Mutations in a minibinder against a death-on-curing family toxin

The target was a bacterial death-on-curing family toxin from a type II toxin-antitoxin system.

Target sequence: MTEQKEPAWIKKKLAVAIHHELLERHGGARGLRDEKLLESALARPQNLYAYAKPDLCDMAGAYAAGIIRNHPFADGNKRTGFVVAAVFLDSNGVELTATEEEVVAMTQAFAAGDVEESGYTQWLKDKTRPLAPADTPLPKPHQGSAKKKASPRPRRKR

Starting minibinder sequence: MLSFIKAFAKFKKAARMRGFEPDFSESVKSKEDVEELKKILKEEVGPFLTEKTKNSVAFIIAFKKR

Predicted starting complex, target first:
């Protein structure tokens, strides 16, 4: 059975935890204003995957746009939206190359409506690259005895 | 914003070496797995942690044992 690899998804618990850690230093208003708005934002990249054949940056853009536009948190929606998108990319083998200043400027421009979601997504594509091999463990040599729970049938050509 | 992402990347690298992967599910972690992740957190991202975030829930819940 060959299945396409589904991306590692950022879920509600992690998004809330990221929000709390990002706001810890500022002492600002922490908390979720509307759980359903967060759920809607987090569903966007999975919906794209289900029927639109997105790349990882398309899905990352959907994460950021959903959180920033829906405003599910009391404060820090811009920062949380971007960091959720960036963690999603990193978890799925893509690293950002943008500087902090570029990130702040583009994310503020998107939140202000000066840049549409498609433009934000294209910016992500321009500012990312595959993770360096040093951040990906080498595949382990297969150990022929470890997989006795399901013995694959090697041949069907007869 | 980038400092969090850098700390996350360091944590991920160490967690993957211990057989943890980014979480695809809402699976419950064993106490042993939680303690192992806490150990990695202190070792790899201790300099990033503040007094209020030194037991970062985000880094613990982001991964599960393969």

Every structure and binding outcome described here was computed, and none was measured.

Round 1 swapped in F48N and K52R, which left the design a predicted binder about as good as its parent, the starting sequence. F48, in the binder's second helix, had only grazed target R25, and K52, in the following loop, had rested against target E24. Neither new residue held a steady contact, and binder T53 also lost its contact with target E24. These contacts seemed to contribute little in this parent, which was retained.

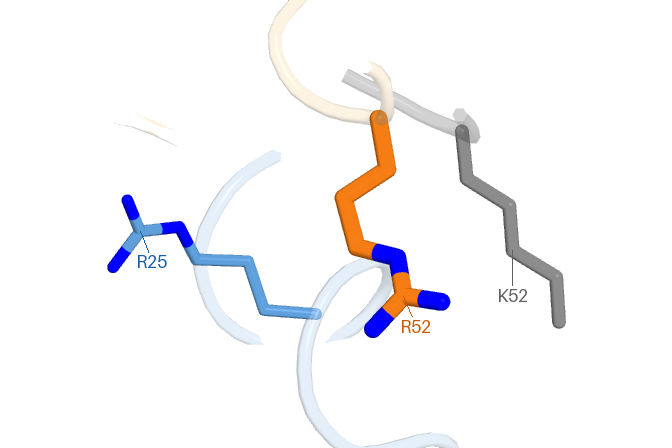
K52R is shown near target R25 with the old binder laid onto the new pose, the old side chain in gray, the new one in orange and the target residue in blue. Here and below, any dashes link polar atoms that lie close in one sampled model; the text goes by what most predictions agree on, which may be fewer bonds.

Round 2 checked K12R, in the binder's first helix, and it looked like an upgrade in predicted binding. The lysine had formed a salt bridge with target D90 and a hydrogen bond to its backbone. Arginine kept the salt bridge and hydrogen-bonded to the backbone of target D135 instead, while binder K13 came to rest against D135. The longer side chain, with its spread of hydrogen-bond donors, probably helped by spanning both parts of the target. K12R was carried forward.

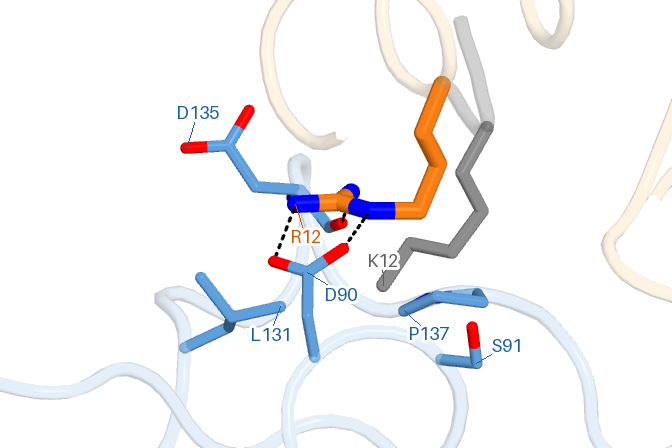
K12R is shown with target D90, S91, L131, D135 and P137.

Round 3 introduced F48Q, and relative to the parent, predicted binding deteriorated sharply. The backbone of binder F48 had hydrogen-bonded to target R25, whereas the variant could not be placed reliably on the target. The contacts did not explain this, since glutamine has the same backbone, and the similar asparagine had been tolerated alongside K52R in the earlier parent. F48 stayed.

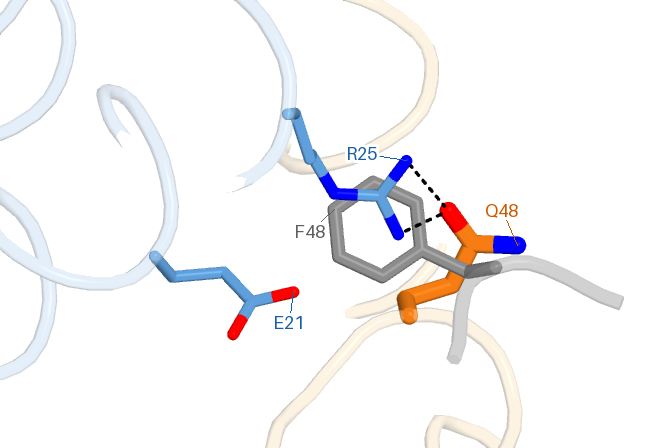
F48Q is shown with target E21 and R25.

Round 4 examined P22F and F24R together, and modelled binding was greatly enhanced. P22, on the binder's strand, had touched only target S91, while F24, in the adjoining loop, had covered target A8, W9, I10, L14 and S91. The new F22 took over most of that patch, lying against A8, I10, L14 and S91. R24 stayed against A8 and used its backbone to hydrogen-bond to target K11. Elsewhere, binder S3 gained a hydrogen bond to target R25, binder E26 met target K11, and binder K13 left target D135. Moving the ring plausibly kept the largely nonpolar patch covered while freeing the loop for new contacts, although this round could not divide the credit. Both mutations entered the parent.

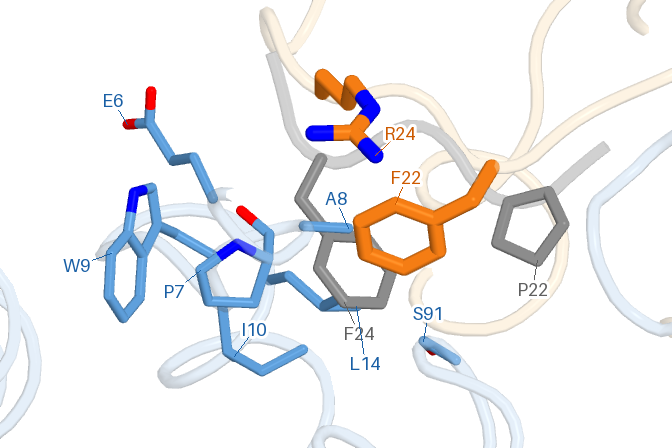
P22F and F24R are shown with target residues including A8, W9, I10, L14 and S91.

In round 5, the variant with K52Q and A58S was predicted to roughly preserve affinity. Binder position 52 shifted its contact from target E24 to R25. In the third helix, S58 sat against target A17 and I18 as alanine had, and hydrogen-bonded to target E21 through both backbone and side chain. Serine appeared small enough to fit, but its hydrogen bonding may only have repaid the cost of shedding water. The parent was unchanged.

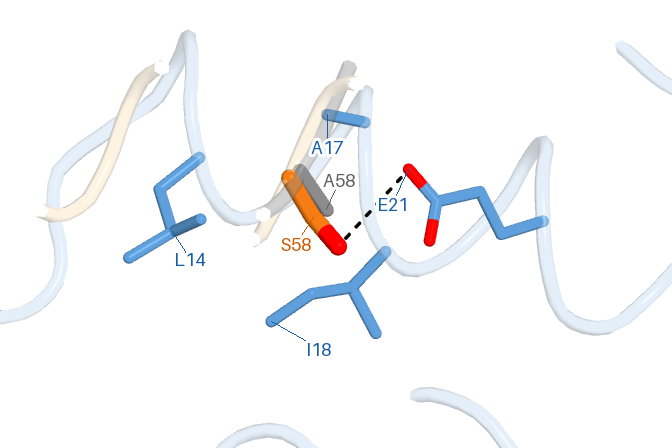
A58S is shown with target L14, A17, I18 and E21.

Round 6 combined S3N with A58L, and the computed verdict was strongly destabilizing for binding. Binder S3 had hydrogen-bonded to target R25, whereas N3 merely brushed target E100. L58 made no lasting contact where alanine had fitted against target A17 and I18, and binder E26 lost its hold on target K11 and K13. Leucine may have been too bulky for a spot that accepted alanine and serine, but its effect could not be separated from that of S3N. Neither was kept.

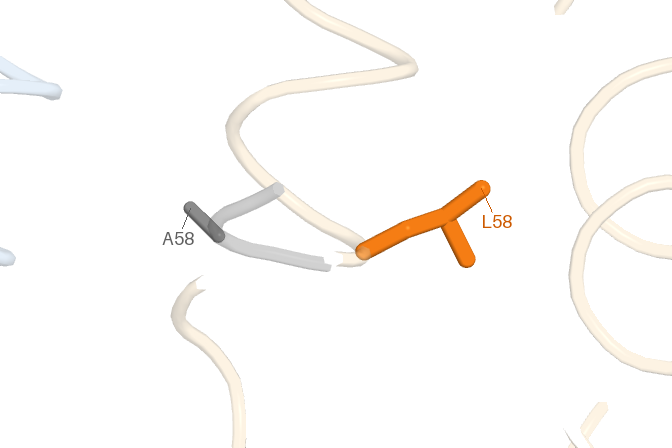
A58L is shown with the old binder laid onto the new pose and no target residue near enough to draw.

Swapping in R12L in round 7 left a far weaker predicted binder. The parent's R12 had formed a salt bridge with target D90, and with leucine no dependable pose emerged. Leucine can neither pair with a carboxylate nor donate side-chain hydrogen bonds, so the result suggested that the positive charge shared by lysine and arginine mattered here. R12 was retained.

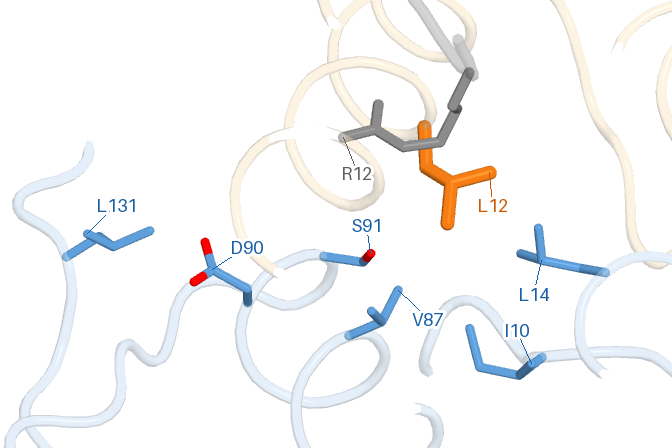
R12L is shown with target I10, L14, V87, D90, S91 and L131.

Round 8 checked R16K with T53H, and in the prediction the pair looked like a wash. R16, in the binder's first helix, had hydrogen-bonded to the backbone of target T136 and leaned on L138, while lysine found no regular partner. Binder loop position 53 traded target E24 for R25. Unless the mutations offset each other, the contacts of R16 with this target loop were dispensable. The parent stood.

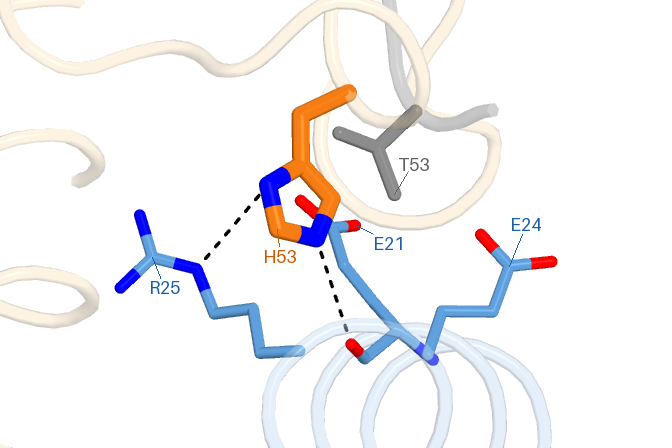
T53H is shown with target E21, E24 and R25.

Round 9 introduced R24E and T53G, and against the parent, modelled binding deteriorated greatly. Binder R24 had touched target A8 and bonded through its own backbone to target K11. The glutamate instead bonded to the backbone of K11 and lay against K11 and L14, while binder E26 lost its contacts with target K11 and K13. Binder G53 gave up threonine's contact with target E24 and only skimmed E21. An acid near target lysines might seem attractive, but it may have displaced E26, and glycine may have loosened its own loop. Both mutations were dropped.

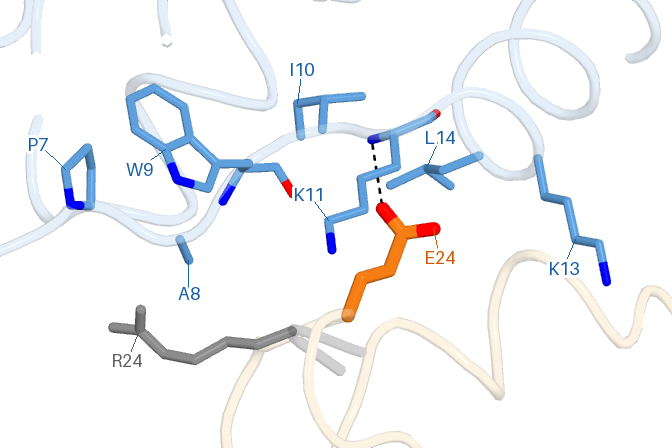
R24E is shown with target residues including A8, K11, K13 and L14.

Round 10 examined R12E with R66P, and predicted binding was greatly diminished. In the parent, R12 had paired with target D90, while the terminal R66 had hardly reached target L138. The variant had no trustworthy placement. Repulsion between the new glutamate and D90 was the likelier cause, given the result for R12L alone, though a cost from proline could not be excluded. Neither was adopted.

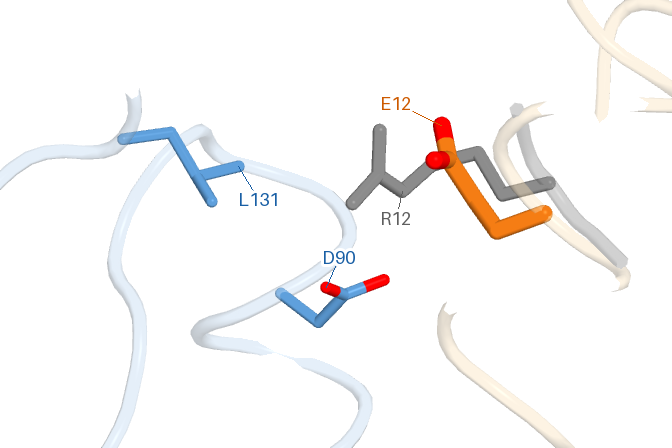
R12E is shown with target D90 and L131, the variant laid onto the parent's pose.

In round 11, the I5K variant was predicted to lower affinity severely. I5, in the binder's first helix, had nestled against target F82, V83 and A86, and the lysine variant yielded no convincing complex. These nonpolar residues offer a charged amine nothing to replace the water it would lose on burial, which probably accounted for the result. The parent kept its isoleucine.

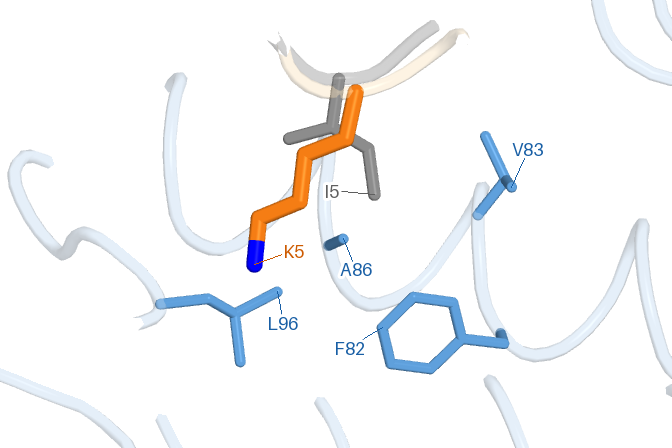
I5K is shown with target F82, V83, A86 and L96, the variant laid onto the parent's pose.

Round 12 tried I5W at the same position, and the computed verdict was stabilizing for binding. Tryptophan kept the contacts with target F82 and A86, gave up V83, and extended to L96, E100 and V103. Binder M1 meanwhile lost its contacts with target R79, F82 and V83. The broad indole ring presumably filled this mostly hydrophobic site well enough to outweigh those losses. I5W was carried forward.

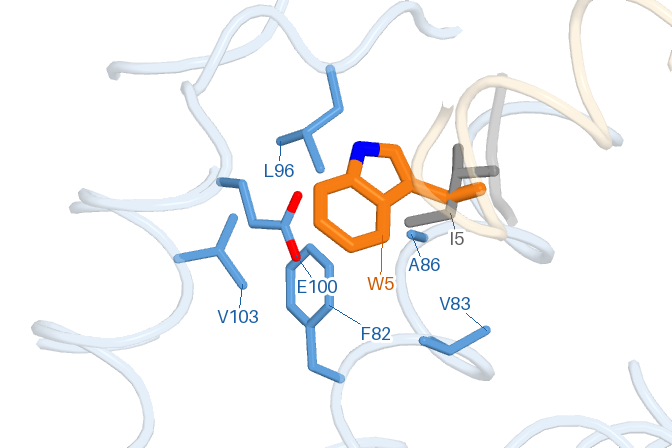
I5W is shown with target F82, V83, A86, L96, E100 and V103.

Round 13 swapped in R12L and K13T, leaving a design expected to bind far more weakly than its parent. Binder R12 had lain against target D90 in a salt bridge, and binder K13 had touched target D135. With both charges gone, the model could not settle on a pose. R12L alone had done the same before W5 arrived, so the role of K13T remained unknown. Both were discarded.

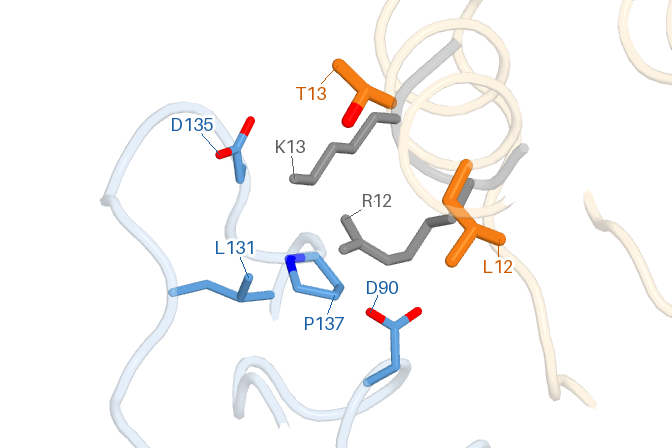
R12L and K13T are shown with target D90, L131, D135 and P137, the variant laid onto the parent's pose.

Round 14 checked I61E, in the binder's third helix, and it looked like a major downgrade in predicted binding. Isoleucine had rested on target K13 and L14, and the variant could not be positioned with confidence. Although a lysine might invite an acidic partner, the contact here was probably hydrophobic, involving the leucine and the lysine's hydrocarbon stem. I61 stayed.

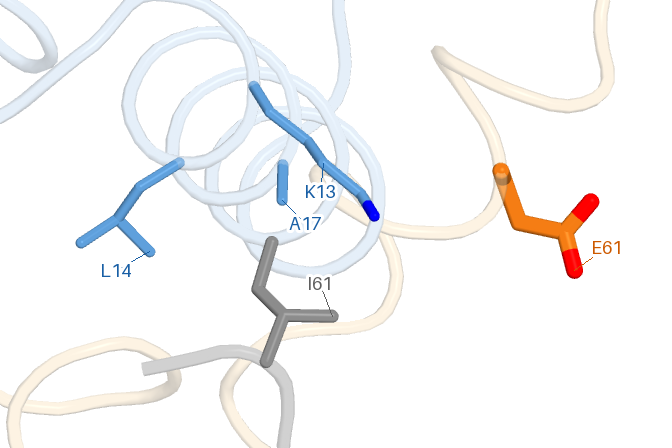
I61E is shown with target K13, L14 and A17, the variant laid onto the parent's pose.

Round 15 introduced F22A, and relative to the parent, computed binding fell steeply. The binder's phenylalanine had covered target A8, I10, L14 and S91, whereas alanine only grazed A8 and S91. Binder E26 also left target K13. New hydrogen bonds from binder R12 and R24 to the backbones of target D90 and E6, respectively, did not compensate. This single mutation pointed to the ring at position 22 as an anchor, and F22 was retained.

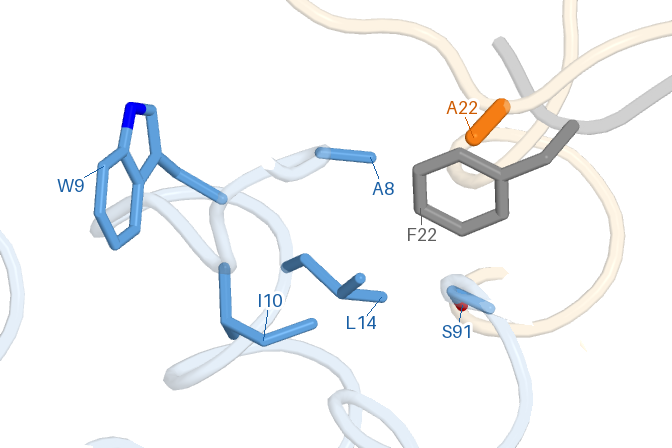
F22A is shown with target A8, W9, I10, L14 and S91.

Round 16 examined R24M, and modelled binding was much diminished by it. Methionine lay against target W9, I10 and L14, replacing arginine's contact with A8 and its backbone hydrogen bond to K11. Binder T53 gained a contact with target E21. A nonpolar side chain may have drawn the loop toward the patch already served by F22, at the expense of a better arrangement. The parent kept R24.

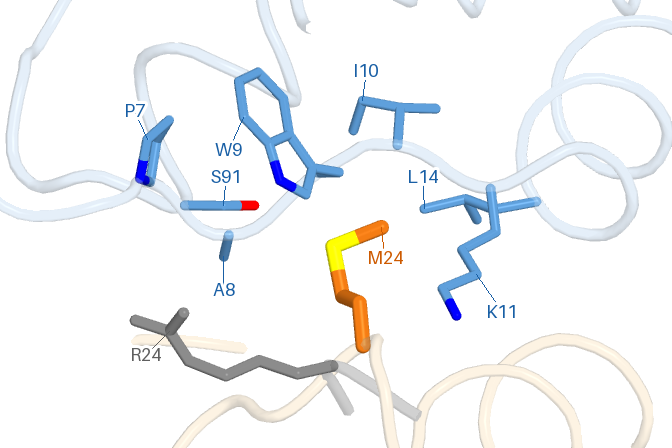
R24M is shown with target residues including A8, W9, I10, K11 and L14.

In round 17, the variant carrying W5F and R24I was predicted to have far lower affinity. Binder W5 had reached across target F82, A86, L96, E100 and V103, and R24 had engaged target A8 and K11, but the variant gave no reliable pose. The smaller ring may have filled less of its site, and isoleucine may have shared methionine's drawback. Their effects could not be told apart, and neither was kept.

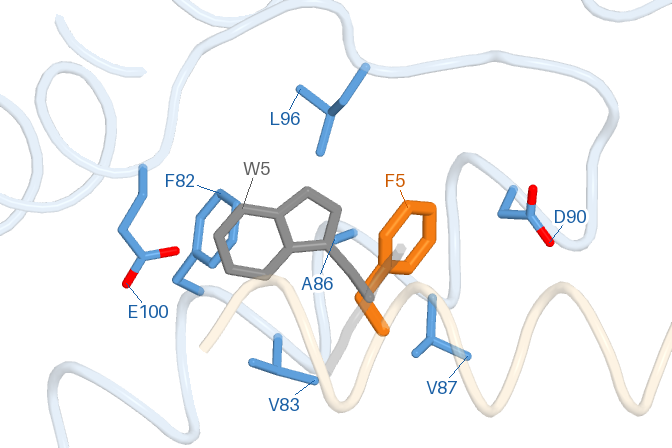
W5F is shown with target residues including F82, V83, A86, L96 and E100.

The best design overall was the one from round 12, which carried I5W, K12R, P22F and F24R and ranked far above the start in predicted binding, with a confidently modelled interface.

Final sequence: MLSFWKAFAKFRKAARMRGFEFDRSESVKSKEDVEELKKILKEEVGPFLTEKTKNSVAFIIAFKKR

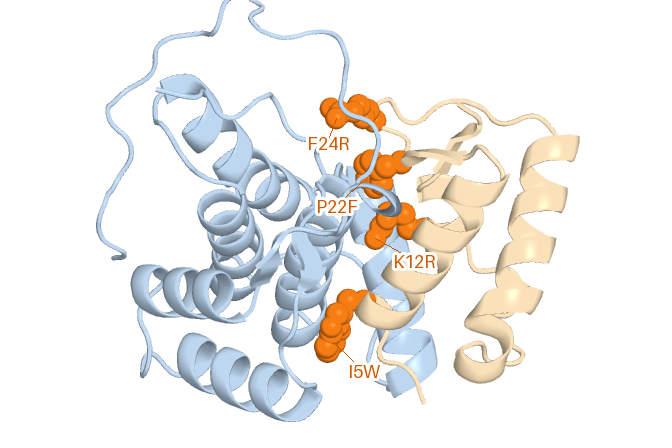
The whole final complex is shown with the target in pale blue, the binder in pale orange and the side chains that differ from the start as orange spheres.

The predictions favored a binder with aromatic anchors and a well-placed positive charge. Binder position 5 did best with tryptophan against target F82, A86, L96 and V103, flanked by binder F4 on target I18, L22 and V83 and binder F8 on target V87, neither of which was varied. Position 22 favored phenylalanine over the target's A8, I10, L14 and S91. Position 12 called for a basic side chain facing target D90, with arginine preferred to lysine. With F22 present, position 24 did best as arginine, its backbone bonded to target K11. Along the third helix, the models favored nonpolar I61 against target K13 and L14 and, less certainly, a small residue at position 58 against target A17 and I18.

The changes to avoid, on these predictions, were lysine at binder position 5, glutamate at 61, loss or reversal of the charge at 12, and removal of the ring at 22. Every replacement of R24 also fared badly, though only methionine was tried alone, and the unexplained result for F48Q argued for caution there. Binder positions 16, 52 and 53 accepted the polar replacements tried in paired mutations, with no predicted gain. Added hydrogen bonds did not by themselves signal better predicted binding, and the best-ranked design kept the target's nonpolar patches covered and its D90 paired.